# Binding a surface of arginines and tyrosines

How does a small protein hold on to a patch of exposed arginines and tyrosines? Arginine is charged, flexible and comfortable in water, so a binder has to offer it something as good as the solvent it displaces. Tyrosine presents both a ring to cover and a hydroxyl to satisfy. That was the problem posed by our target, a Cro/C1-type helix-turn-helix DNA-binding domain-containing protein from Deinococcus.

The target sequence: MTTGGGKYTARVTFRELLETRGLSAYRVATEGRGTVSRNAVYALARGEVDRVDLGTLGKLADVLERLTGDRVTVGDLLTLERTP

The starting design, a 64-residue minibinder: NKPSPAFLARLKARFITKAVRSLGLSREQAERLFDQFIEGDDDDNSPADTLHDALVDFAKEQLQ

Every structure here was modelled, and every verdict on binding was a prediction from scoring that model's interface, with nothing measured. Each variant was built on the best design so far, which I'll call the working design, and compared with it.

At the outset, an acidic binder loop faced target R33, R38 and N39. The binder's third helix ran across target Y42 and Y26, with salt bridges to the target's R46 and R27.

## The loop and the third helix

The first variant, G40Q/N45G/P47S, was superior by the score and became the working design. In the binder loop, N45 had lacked a steady contact and P47 had rested against target N39. Now G45 and S47 both hydrogen-bonded to N39 through their backbones, and binder T50 packed against it too. Binder Q40, in helix 2, only brushed target Y26. Glycine's flexibility and the removal of proline may have let the loop settle, though no substitution was tested alone.

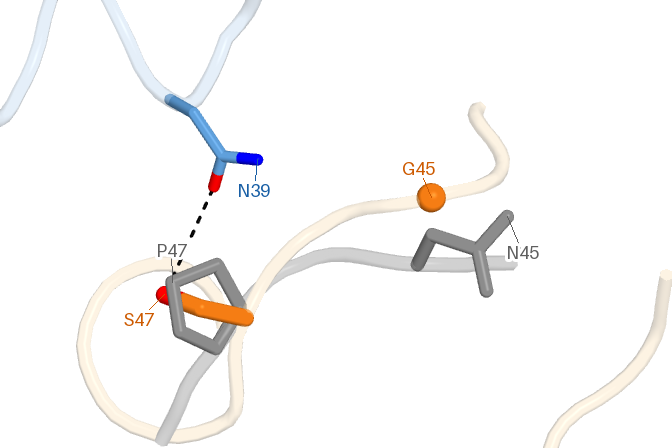
Binder P47S and N45G beside target N39, with old side chains gray, new ones orange and target residues blue. Here and below, any dashes link polar atoms that lie close in one sampled model; the text goes by what most predictions agree on, which may be fewer bonds.

D44E/H52F/E61D was inferior by the score. Binder positions 44 and 52 had no lasting contact before or after. Binder E61, late in helix 3, had hydrogen-bonded to target S24 and lain against target Y26, whereas the shorter aspartate hardly reached that ring. This was the visible loss, but not necessarily the cause.

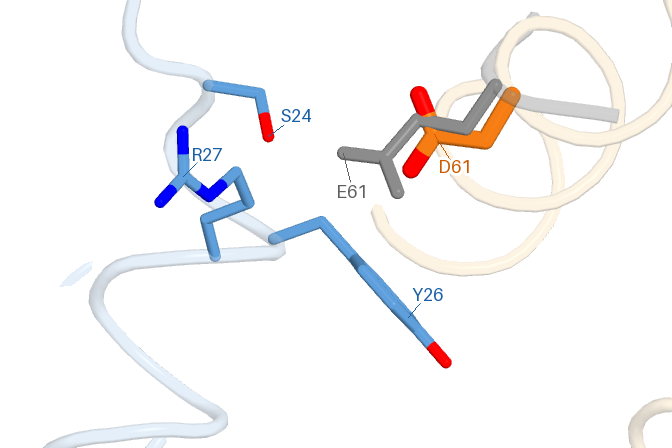
Binder E61D near target S24, Y26 and R27.

With S46T/T50I, the result was far inferior. Binder position 46 kept its hydrogen bond to target R38. In helix 3, however, isoleucine lacked the hydroxyl of binder T50, and both the hydrogen bond to target N39 and the packing against target R38 disappeared. Binder D57 also lost some of its contacts. I would infer that position 50 suited a small polar group.

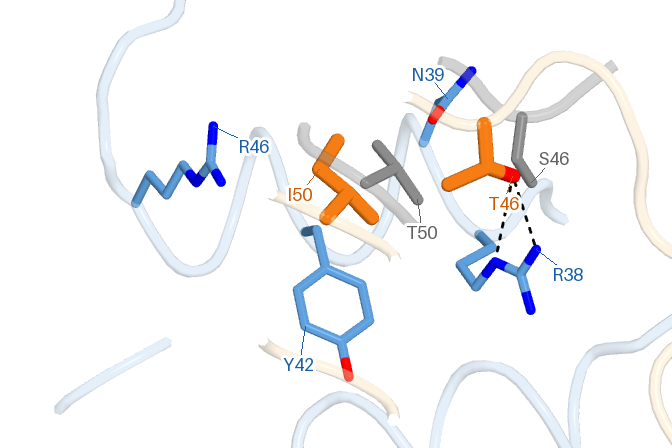
Binder T50I and S46T with target R38, N39, Y42 and R46.

I16F/I38V/E61D came out inferior by the score. The first two substitutions, in helices 1 and 2, made no steady target contact. Binder D61 again gave up the hydrogen bond to target S24, while binder A54 gained packing against target R38. Effects within the binder's own fold could not be excluded.

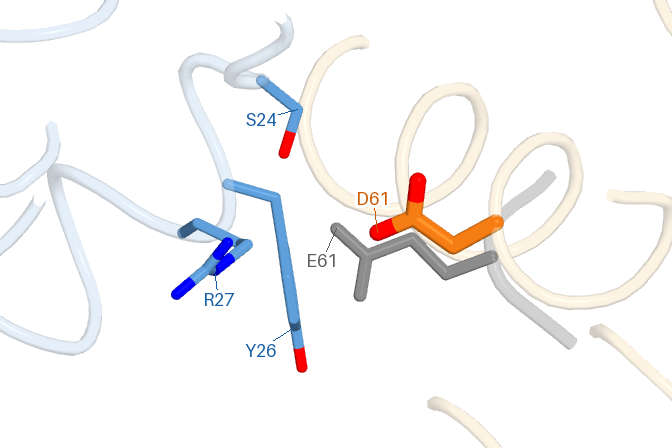
Binder E61D facing target S24, Y26 and R27.

By the score, D41Q/G45Y/D53W was far inferior. Binder D41 and D53 had formed salt bridges with target R38 and R46, respectively, and both were lost as the binder shifted. Its Q41 hydrogen-bonded to target Y42, and its W53 lay against target R15, A25, A45 and R46. The loop also lost its backbone bonds to target N39. The new packing apparently could not repay the lost polar network.

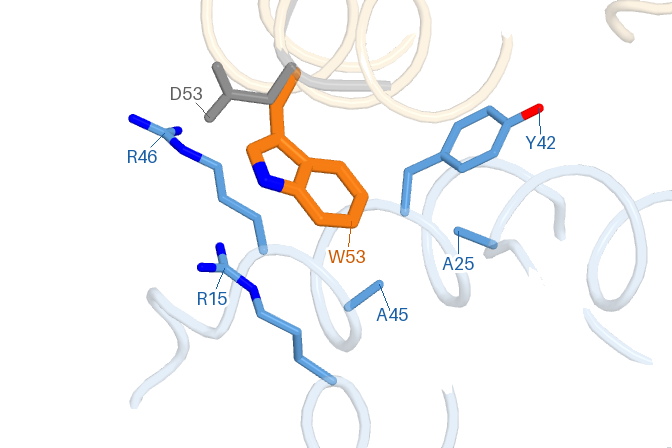
Binder D53W with target R15, A25, Y42, A45 and R46, the old binder overlaid on the new pose.

D43E/D49F/L51G also proved far inferior. Binder D43 had leaned on target R38, while binder D49 and L51 had only grazed the target. The variant could not be placed reliably, leaving no new contacts to interpret. Glycine might have destabilized helix 3.

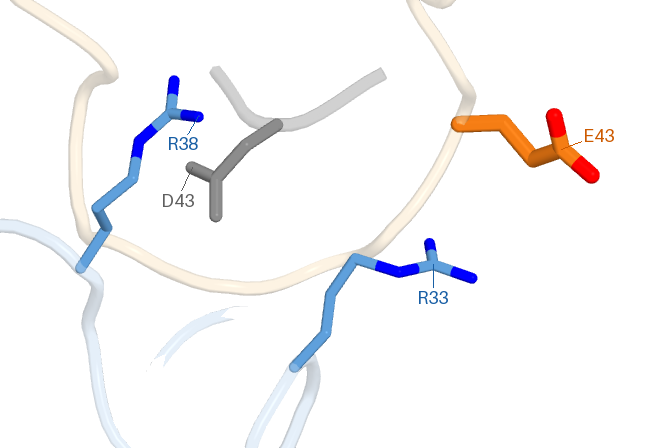
Binder D43E near target R33 and R38, with the variant overlaid on the earlier design's pose.

F37Q/D41L/S47N was about level by the score, and the working design stayed. Binder Q37 gained a hydrogen bond to target Y26, and binder N47 added one to target N39. Binder L41 traded a salt bridge with target R38 for packing and a backbone bond, while binder D44 took up pairing with that arginine. Other contacts went, including binder D42's salt bridge to target R33. Gains and losses seemed to cancel.

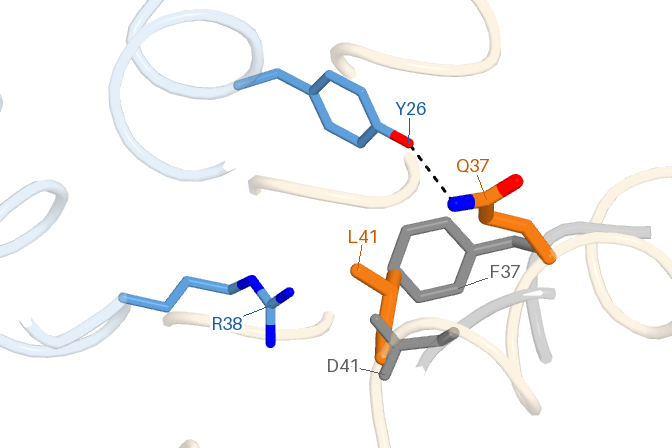
Binder D41L and F37Q with target Y26 and R38.

## Along the helix that crosses the tyrosines

L51N/E61D was far inferior by the score. Binder L51 had made only glancing contact with target R38, and binder E61 had engaged target S24 and Y26; afterwards, no trustworthy placement emerged. Since earlier variants containing E61D had kept a pose, suspicion fell on position 51, where a hydrophobic side chain may have supported the fold.

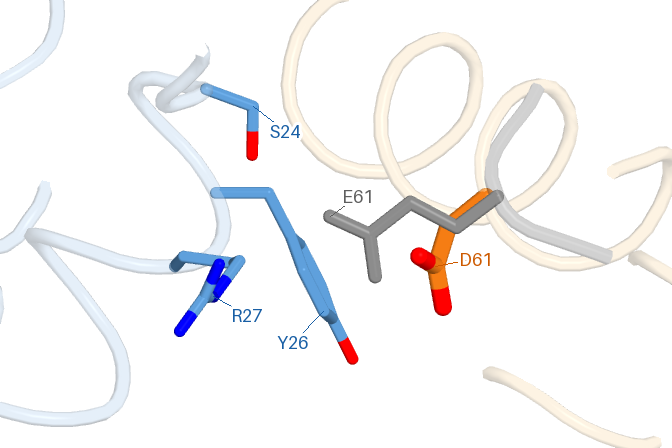
Binder E61D with target S24, Y26 and R27, the variant superposed on the earlier design's pose.

The score put F37M/D53N/E61M far below the working design. These substitutions replaced a ring at the edge of the interface and neutralized two binder acids, one paired with target R46 and one bonded to target S24. The binding mode became uncertain. Removing negative charge opposite so basic a surface was a plausible cause.

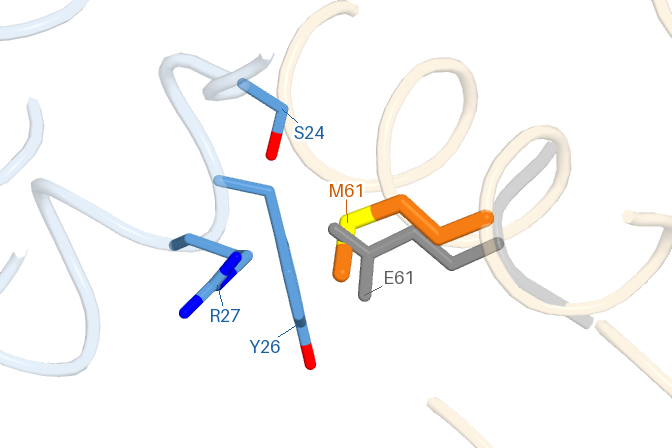
Binder E61M near target S24, Y26 and R27, with the variant placed on the earlier design's pose.

Next, D43T/S46N/L51A was inferior by the score. Binder N46 preserved the hydrogen bond to target R38, but T43 scarcely met that arginine and A51 lost touch with it. The salt bridge from binder D42 to target R33 went too. New contacts from binder D41 and A54 apparently did not compensate.

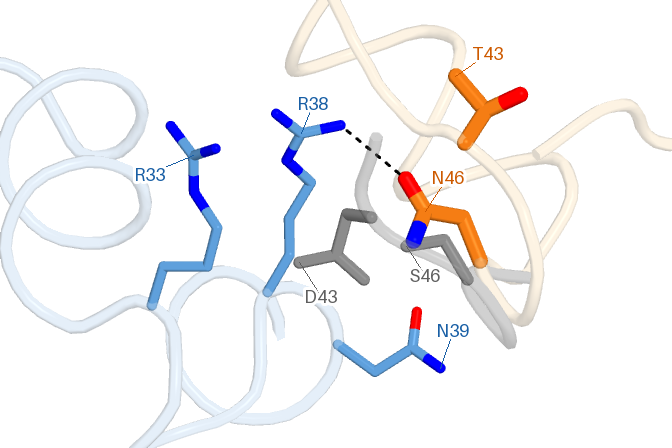
Binder S46N and D43T with target R33, R38 and N39.

T50L/A54Y was inferior by a wide margin. Binder A54 had touched target Y42, and tyrosine extended that reach to target Y26, R38 and T30. Binder L50 retained threonine's packing but lost the hydrogen bond to target N39, as isoleucine had. Either that loss or the extra bulk could have mattered, and reaching more of the target did not ensure stronger predicted binding.

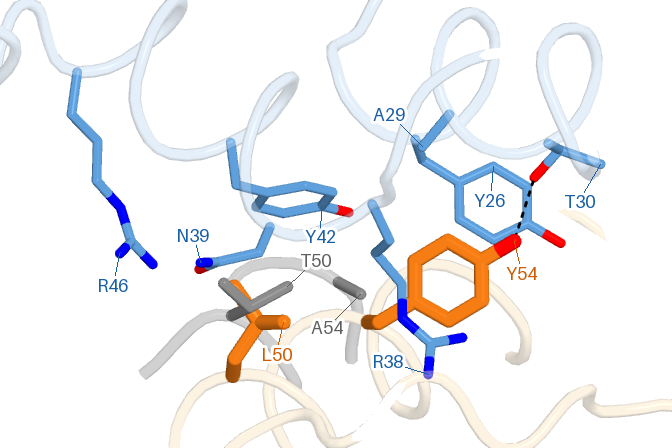
Binder T50L and A54Y among target Y26, T30, R38, N39 and Y42.

For D53A/E61R, the verdict was again far inferior. Alanine removed the binder's carboxylate partner for target R46, and arginine put positive charge near target R27, where glutamate had contacted target S24 and Y26. Poorer charge matching was a reasonable guess, but there was no dependable pose to check it against.

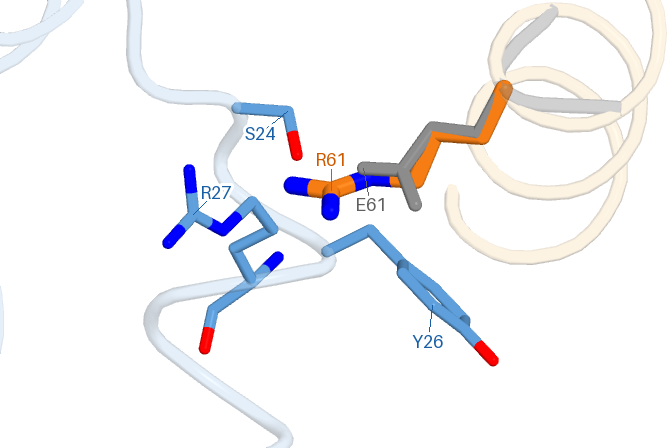
Binder E61R near target S24, Y26 and R27, the variant overlaid on the earlier design's pose.

## Around target Y26

F7A/T17I/E61D was superior by the score, and all three substitutions entered the working design. Neither helix 1 position held a steady target contact, before or after. Binder D61 lost the bond to target S24, while binder A54 gained packing against target Y26 and R38. The contacts did not clearly explain the improvement, but the long acid at position 61 was evidently dispensable here.

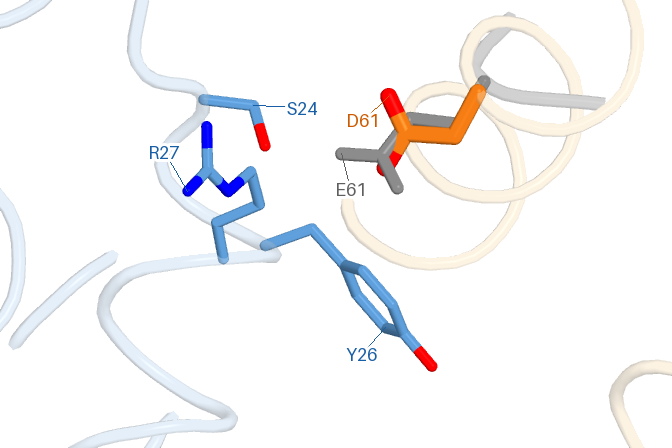
Binder E61D alongside target S24, Y26 and R27.

Against that design, F37Y/F58N was far inferior. Both binder phenylalanines had packed against target Y26. Binder Y37 instead hydrogen-bonded to target R38, while the smaller N58 still touched Y26 and added a hydrogen bond. Binder Q40 and A54 lost their contacts with that tyrosine. This suggested that its ring was better served by aromatic cover.

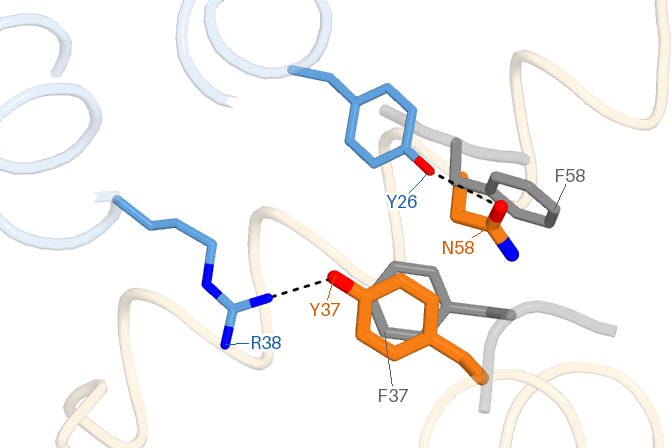
Binder F37Y and F58N with target Y26 and R38.

By the score, T50A/D57E/D61E was far inferior as well, and its pose was unresolved. Alanine removed the binder hydroxyl that had faced target N39. Glutamate lengthened binder D57, which had hydrogen-bonded to target Y42 and the backbone of target Y26. Because D61E merely restored the starting residue, the other two substitutions seemed likelier causes.

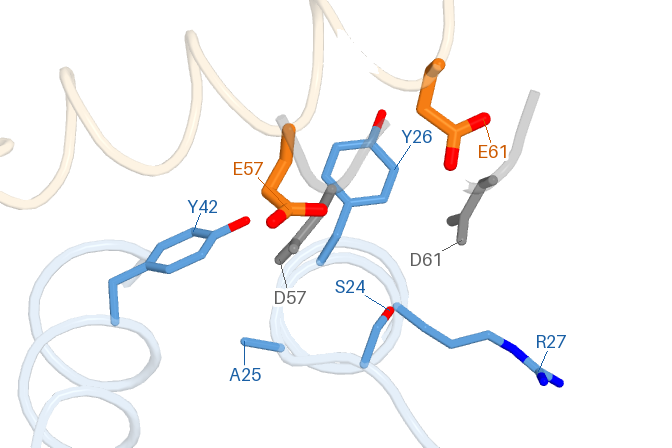
Binder D57E and D61E with target S24, A25, Y26, R27 and Y42, the variant superposed on the earlier design's pose.

L51Y/F58W was superior by the score and was carried forward. Binder W58 kept the packing against target Y26 with a larger ring, while Y51, like leucine, only skimmed target R38. Binder D41 gained a hydrogen bond to target Y26, and binder D43 and D44 engaged target R33. Some loop packing was lost, as was binder D57's bond to the target backbone. Broader aromatic cover may have helped, though the two substitutions were not separated.

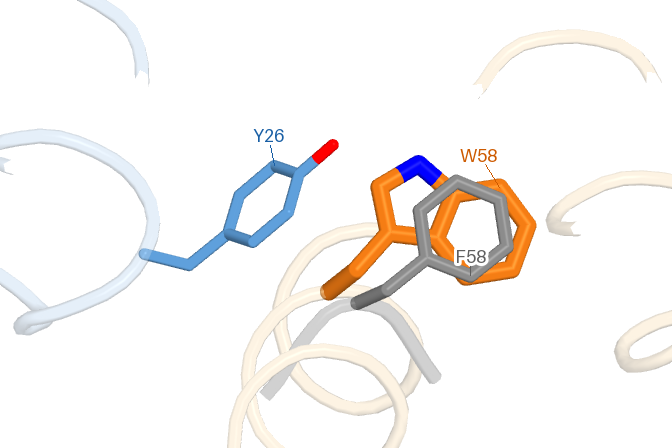
Binder F58W against target Y26.

## The whole interface

That variant was the overall best, far superior to the start by the score, with a confidently predicted interface. It carried F7A/T17I/G40Q/N45G/P47S/L51Y/F58W/E61D.

Its sequence: NKPSPAALARLKARFIIKAVRSLGLSREQAERLFDQFIEQDDDDGSSADTYHDALVDWAKDQLQ

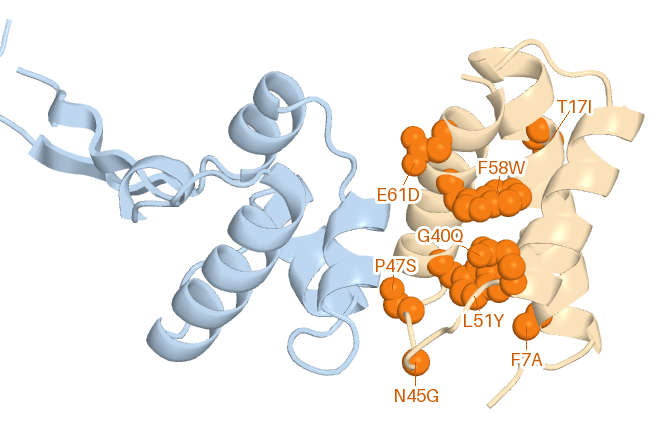
The final complex, with the target pale blue, the binder pale orange and side chains that differ from the start as orange spheres.

So what did this target want? Bearing in mind that substitutions always came in groups, the predictions favored an acidic binder loop at positions 41 to 44 facing target R33 and R38, with a hydrogen-bonding side chain at 46. They favored meeting target N39 with the backbones of binder G45 and S47 and the hydroxyl of T50. Along helix 3, they favored aspartate at 53 for target R46, a small residue at 54 and aspartate at 57 for target Y42. Aromatic rings at binder 37 and 58 covered target Y26, with hydrogen bonds from binder Q40 and D41.

They disfavored variants that removed the hydroxyl at binder 50, put a small or amide side chain at 51, neutralized 53 or gave up the ring at 58. Added bulk fared poorly when it came at the expense of the polar contacts with target N39.